Engineer: The target is an HTH LytTR-type domain-containing protein from Porphyromonas, possibly a single domain of it: MVVYKKSCHKEYMIVDFYDQICCLLGDSHRVYIIYNDFTVRSLPLSIEIAQEITRKFYFERINYYTIINTRYFQRVKSCRMLELKNGMKFKVSRRKWHLFKE

The starting design is an 85-residue minibinder: MVEEAVKKLVEIFKNGDPSENKENFEKAKKYLEEVGASKEEIVVIYAELLKKMKKRFTYKKFMELMEEVYGISEEEFLELLLSFQ

Backbone model:
């Protein structure tokens, strides 16, 4: 017997999904979704597809392997380094650096 | 089944008319029904297809056809993929 709690409406699940995600990491075969609490889930989708899915939200692809949720942006540092509010750090590609440099 | 079905779907789309993607989706649906694929399996199979044939259609068009042919919304597609892992 499974008692399924329906605390999340369809719209609420979508909001929780994107608001809880700090970044997506991946390649052409699979992406890993990193949540704010460091929980990791995965999708058998390419990072290019993940980029398309997250386009309408505050996500930005910052290099070949990395999409960040810009709502979790903390600061930039020297050498094209970007830090998220949870302490994760990523190298930003030269092409994307202009979006973050001051 | 998933690997075999992905290969079959690749054949259907490769041999089909690129401008007739809905027809190709319908042919694939008939095959998947014949082999008894569950909704979860269908979603996984199509995720693999999308990766293998990413130049065939955009993600937007892909999801339009998924909804039109299977009644699977983008939200349901993603939720099923997350739950199936």

Where do they meet?

Analyst: Binder helices 3, 4 and 5 and the tail cover a largely hydrophobic target patch that includes Leu43, Pro44, Leu45, Ile49 and Ile53, with charged Arg41, Glu52 and Lys56 nearby. All structures and binding effects here are computed rather than measured.

Engineer: Which way does predicted binding move for the binder mutant p.Glu74Lys?

Analyst: Sharply downward. Glu74, on helix 5, forms a salt bridge with target Lys56. Lysine would turn that attraction into repulsion, which may be why the mutant has no reliable docked position.

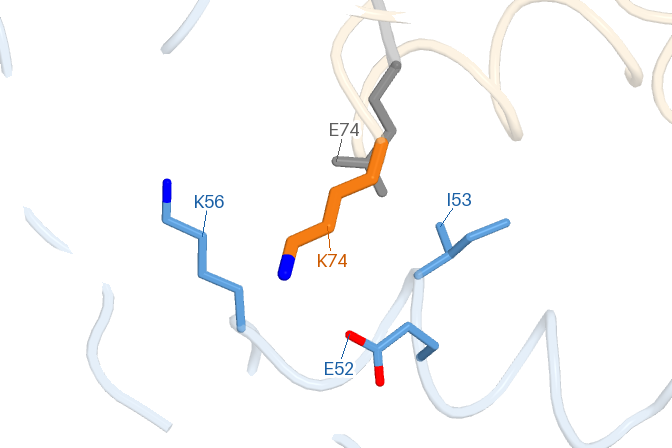
The p.Glu74Lys site, with the old side chain gray, the new one orange, and target Glu52, Ile53 and Lys56 blue. Dashes in these pictures mark polar contacts in a single prediction; the text goes by what most predictions agree on, which may be fewer bonds.

Engineer: Is p.Glu74Asp likely to hurt the interaction?

Analyst: Yes, it is predicted to hurt badly, and the binding mode becomes uncertain. Aspartate keeps the charge but is one methylene shorter, so reaching target Lys56 may require length as well as charge.

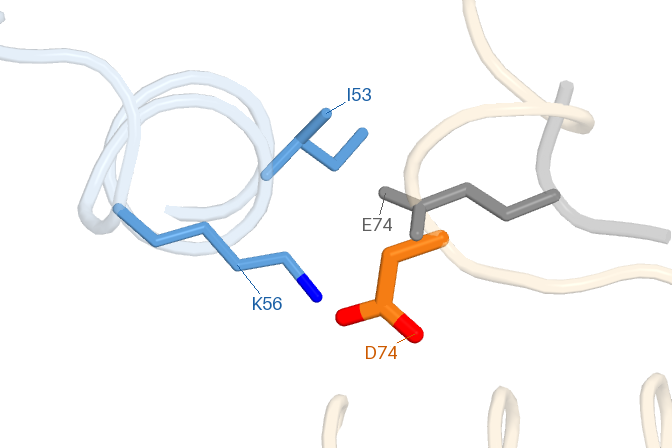
The p.Glu74Asp replacement beside target Ile53 and Lys56.

Engineer: What does p.Leu81Lys do to binding?

Analyst: It greatly weakens predicted binding. Leu81, on helix 5, rests against target Pro44 and Leu45, whereas the mutant cannot be placed with confidence. Burying a charge against those nonpolar side chains is probably costly.

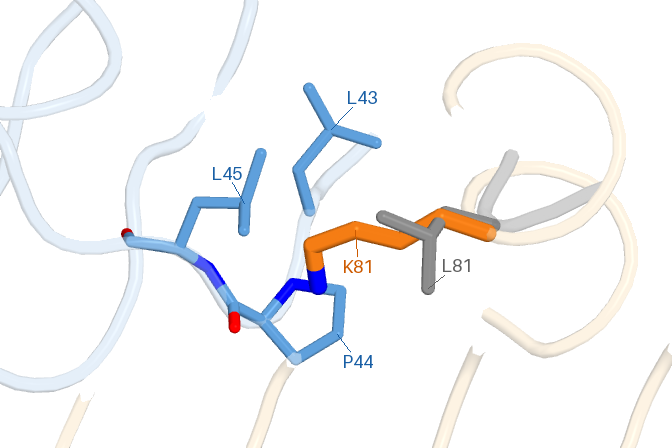
The p.Leu81Lys mutant overlaid on the parent's pose, with target Leu43, Pro44 and Leu45.

Engineer: True or false: p.Glu75Asp would boost affinity.

Analyst: False; predicted affinity falls steeply. Glu75, on helix 5, lies against target Lys10 and Ile14, and no dependable complex emerges with aspartate. Its shorter reach or its lower tendency to form helices could be responsible.

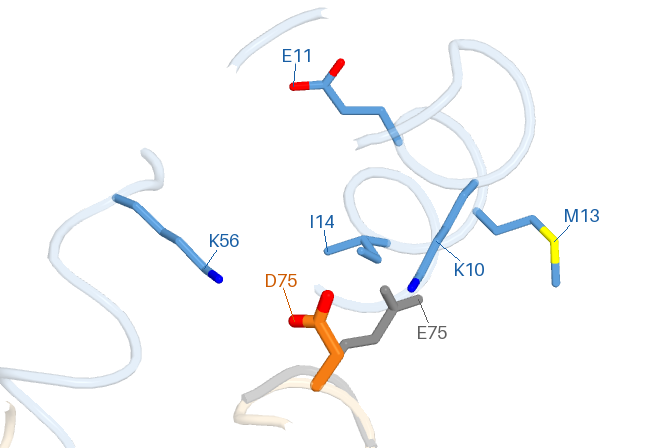
Binder p.Glu75Asp with target residues including Lys10, Met13 and Ile14.

Engineer: Does p.Leu82Ala gain or lose affinity?

Analyst: It loses predicted affinity. Leu82, in the tail, contacts target Phe17, Arg41 and Leu43, with a backbone hydrogen bond to Arg41. Alanine touches only target Ile14. Binder Glu75 also shifts from target Ile14 to Met13 and Val15, close to the like-charged Asp16. Lost packing and that repulsion may both contribute.

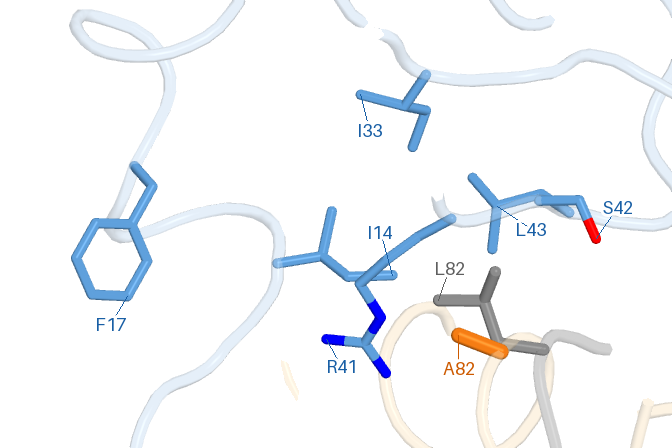
The p.Leu82Ala site among target Ile14, Phe17, Arg41 and Leu43.

Engineer: Is p.Leu50Tyr a favourable change?

Analyst: No, the prediction is strongly unfavourable. Leu50, on helix 3, meets target Ile49, an aliphatic pairing that may leave little room for a rigid ring and its hydroxyl. The mutant's placement is too uncertain to confirm that.

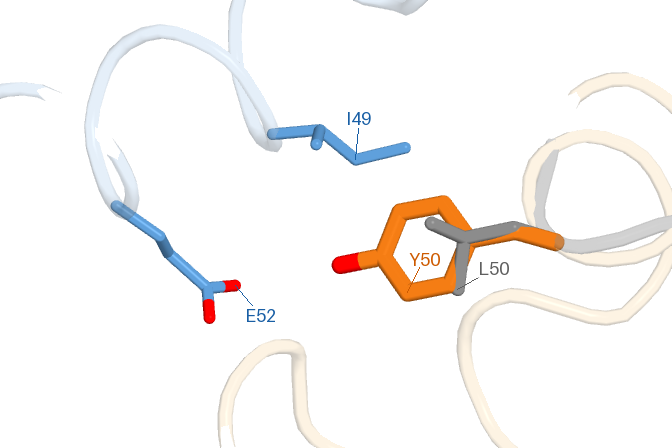
The p.Leu50Tyr mutant superimposed on the parent's pose, near target Ile49 and Glu52.

Engineer: In which direction does p.Tyr59Lys take binding?

Analyst: Modelled binding deteriorates severely. Tyr59, on helix 4, lies across target Ile49, Glu52 and Ile53. Lysine could in principle pair with Glu52, yet no convincing arrangement appears, suggesting that covering the isoleucines with a broad ring matters more.

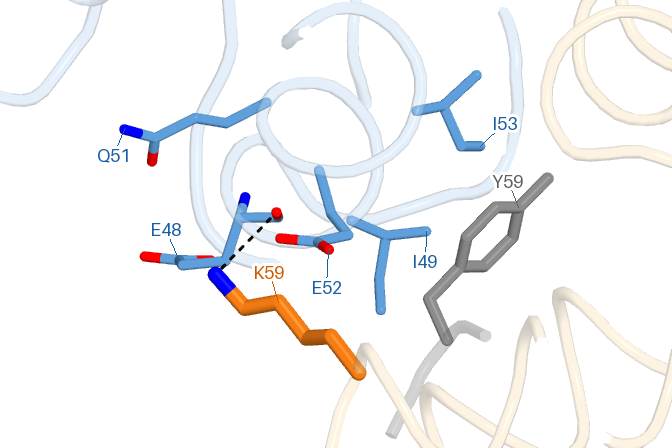
Binder p.Tyr59Lys with target residues including Ile49, Glu52 and Ile53.

Engineer: Would p.Glu79Phe harm the interaction?

Analyst: Yes, the predicted harm is large, and the docking becomes unreliable. Glu79, on helix 5, has no persistent target contact, so the contacts do not explain this result.

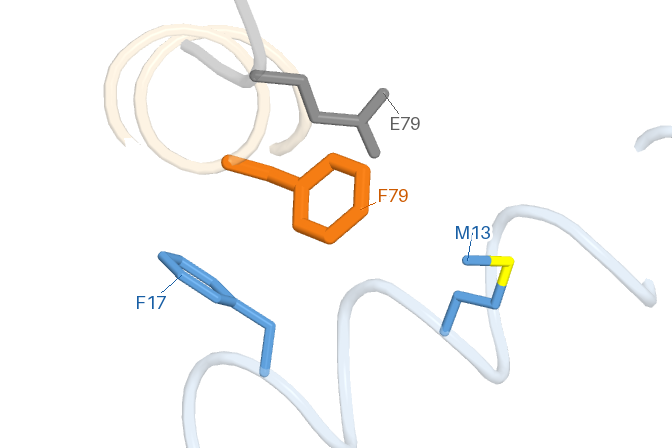
The p.Glu79Phe replacement with target Met13 and Phe17.

Engineer: How does p.Leu78Phe affect binding?

Analyst: Computed binding is much weaker. Leu78, on helix 5, nestles against target Ile53, while the mutant has no well-defined fit. Both side chains are hydrophobic, so size or shape is the likely difficulty.

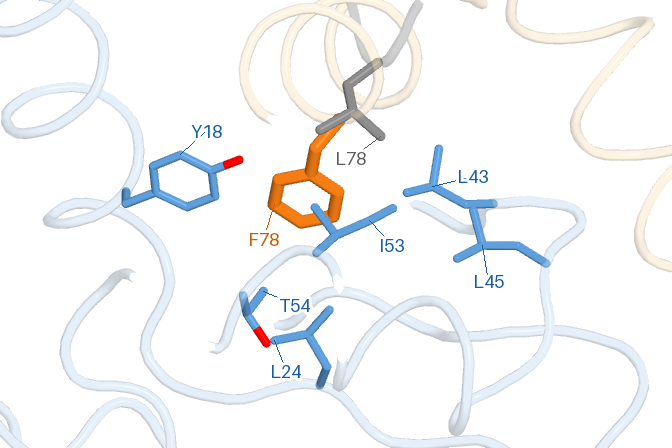
The p.Leu78Phe site among target Tyr18, Leu43, Leu45 and Ile53.

Engineer: True or false: p.Ala47Phe would raise affinity.

Analyst: False; expected affinity drops a long way. Ala47, on helix 3, only grazes target Pro44 and Leu45. Phenylalanine leaves the complex unresolved, perhaps because the gap is too narrow for a ring.

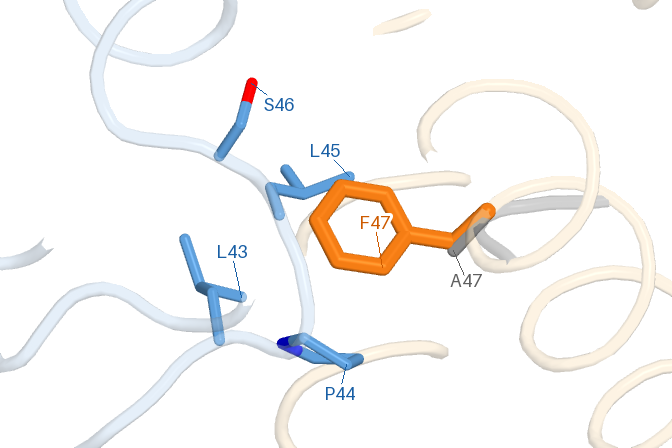
The p.Ala47Phe mutant laid onto the parent's pose, beside target Pro44 and Leu45.

Engineer: Tell me whether p.Leu81Gln gains or loses affinity.

Analyst: It loses heavily in the prediction, with no trustworthy bound position. Glutamine is neutral and near leucine in size, so the trouble beside target Pro44 and Leu45 seems to extend beyond charge to polarity.

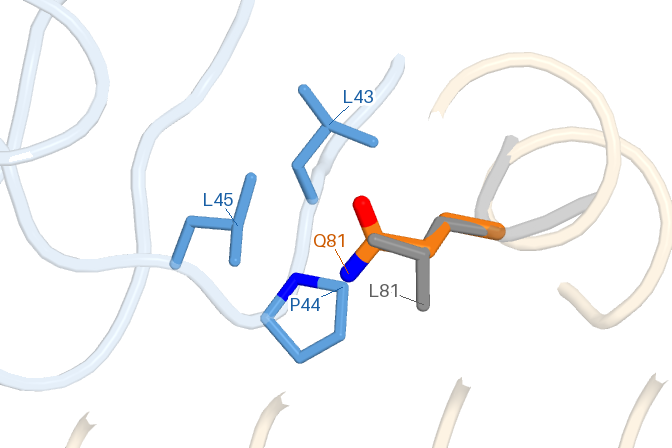
The p.Leu81Gln mutant overlaid on the parent's pose, with target Leu43, Pro44 and Leu45.

Engineer: Does p.Leu81Asn favour binding?

Analyst: No, it is predicted to be very unfavourable, and placement is again uncertain. Asparagine branches like leucine but is polar. Together with lysine and glutamine, it suggests that target Pro44 and Leu45 need a hydrophobic partner.

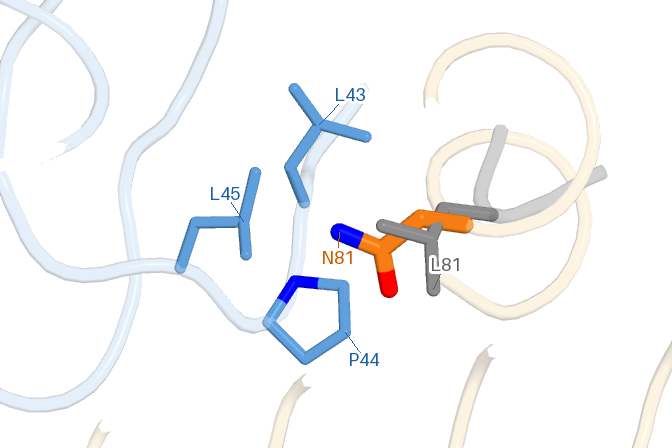
The p.Leu81Asn mutant set onto the parent's pose, near target Leu43, Pro44 and Leu45.

Engineer: Which way does binding go with p.Lys60Glu?

Analyst: Upward: predicted binding improves, and this mutant becomes the parent. Lys60, on helix 4, has no lasting target contact, and glutamate merely brushes target Glu52, which does not explain the gain. A better long-range charge match with target Arg55 and Lys56 is one possibility.

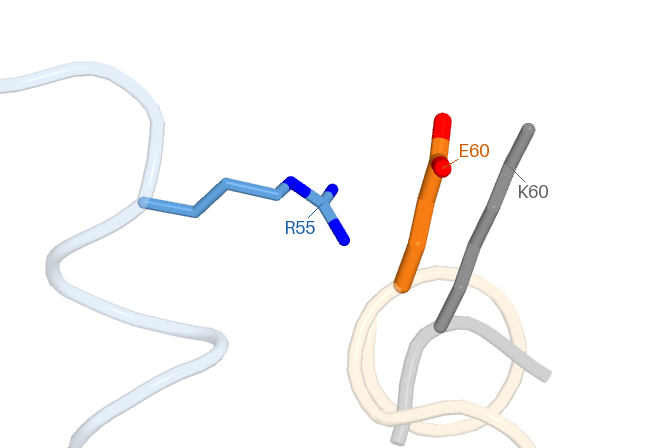
The p.Lys60Glu replacement with target Arg55.

Engineer: On that parent, is p.Glu75Leu likely to hurt?

Analyst: No, the modelled interaction stays about the same, and the replacement is not kept. In this parent Glu75 touches target Met13, while leucine reaches Ile14 and Phe17 too. Binder Glu74 gains contact with target Ile14 and a hydrogen bond to Tyr18, and binder Lys51 trades target His29 for Ile49. However, binder Tyr59 loses target Ile49, and binder Leu78 loses target Ile53, so the changes may cancel. Position 75 apparently does not need a negative charge.

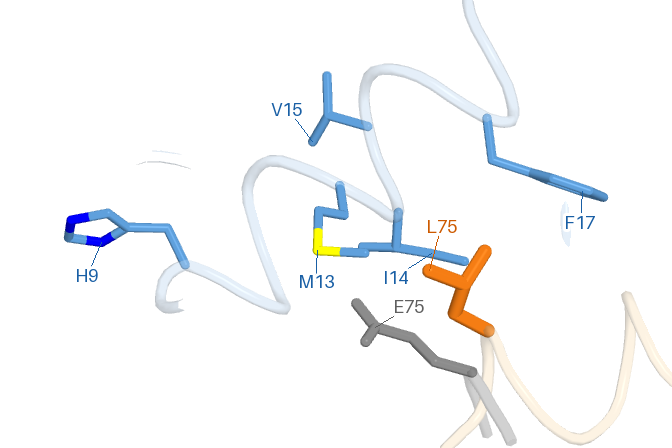
The p.Glu75Leu site beside target Met13, Ile14 and Phe17.

Engineer: What does p.Ser83Asp do to binding?

Analyst: It strengthens predicted binding and joins p.Lys60Glu in the parent. Ser83, in the tail, only skims target Arg41. Aspartate lies against that arginine, forms a salt bridge with it, and hydrogen-bonds to the backbone of target Ser42 through both its side chain and its backbone. Binder Phe84 also gains a backbone hydrogen bond to target Arg30 and contact with Pro44. The charge pair plausibly anchors the tail.

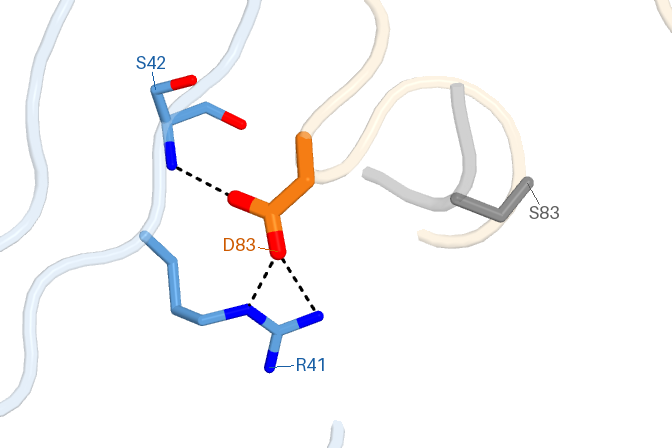
The p.Ser83Asp site with target Arg41 and Ser42, the old binder laid onto the new pose.

Engineer: True or false: p.Leu82Trp would increase affinity.

Analyst: False; computed affinity goes far down. Tryptophan keeps leucine's contacts with target Arg41 and Leu43 and adds Ile33, so contacts alone do not explain the loss. Its bulk may strain the tail's fit. Since alanine also does worse, an intermediate size seems preferred.

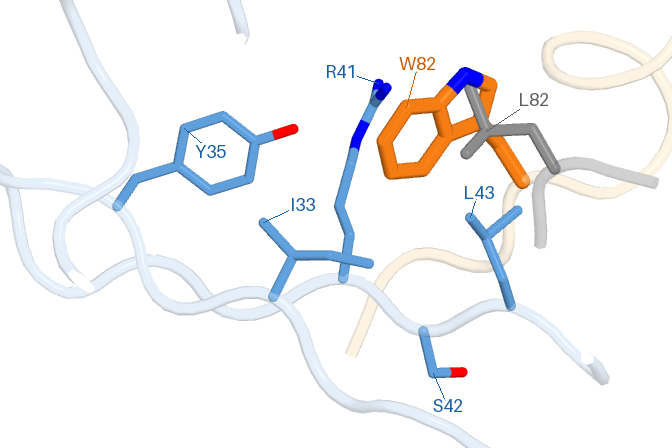
Binder p.Leu82Trp among target Ile33, Arg41 and Leu43.

Engineer: Does p.Phe84Leu gain or lose affinity?

Analyst: Neither; predicted affinity is about level, and the parent keeps Phe84. Leucine gives up the contact with target Pro44 but retains the backbone hydrogen bond to target Arg30, suggesting that the ring adds little at this tail position.

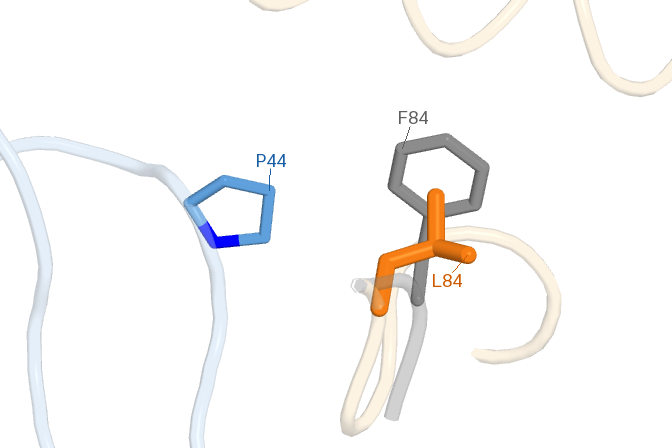
The p.Phe84Leu replacement near target Pro44.

Engineer: Is p.Ala47Glu favourable for binding?

Analyst: No, it is highly unfavourable in the prediction. Alanine's light touch on target Pro44 and Leu45 gives way to an uncertain complex. Glutamate and phenylalanine differ chemically but are both larger than alanine, so crowding could explain both results.

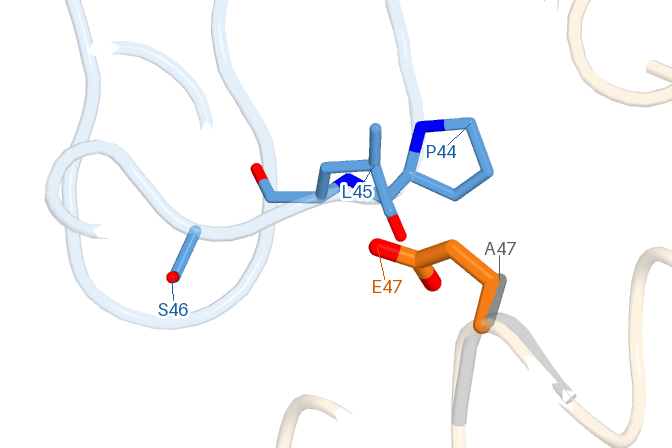
The p.Ala47Glu mutant overlaid on the parent's pose, with target Pro44, Leu45 and Ser46.

Engineer: Which design is best overall?

Analyst: The one carrying p.Lys60Glu and p.Ser83Asp. It is predicted to bind far better than the start, with a confidently modelled interface: MVEEAVKKLVEIFKNGDPSENKENFEKAKKYLEEVGASKEEIVVIYAELLKKMKKRFTYEKFMELMEEVYGISEEEFLELLLDFQ

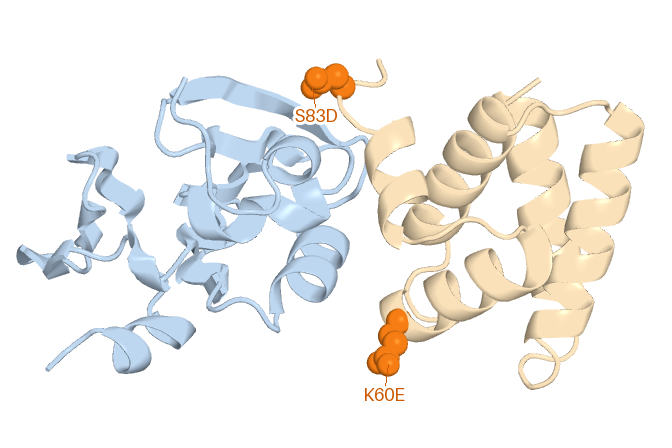
The whole final complex, with the target pale blue, the binder pale orange, and binder Glu60 and Asp83 as orange spheres.

Engineer: What does this target want from a binder?

Analyst: The predictions favour a closely fitted hydrophobic centre. That means leucine at binder position 50 against target Ile49, at 78 against Ile14 and Ile53, at 81 against Pro44 and Leu45, and at 82 against Arg41 and Leu43. Binder Tyr59 covers target Ile49, Glu52 and Ile53, and binder position 47 is best left small.

Around that centre, they favour acidic side chains on the binder: Asp83 for target Arg41, Glu60, and the original Glu74 and Glu79, although Glu74's starting salt bridge is absent from the final model. The tail's backbone hydrogen-bonds to target Arg30 and Ser42. Binder Lys51 bonds to the backbone of target His29 and Pro44, and binder Lys54 pairs with target Glu48, though no mutant tests either lysine.

Binder positions 75 and 84 accept leucine without clear benefit. The predictions argue against polar side chains at 81, aromatic bulk at 47, 50, 78, 79 or 82, glutamate at 47, alanine at 82, lysine at 59 or 74, and shortening to aspartate at 74 or 75.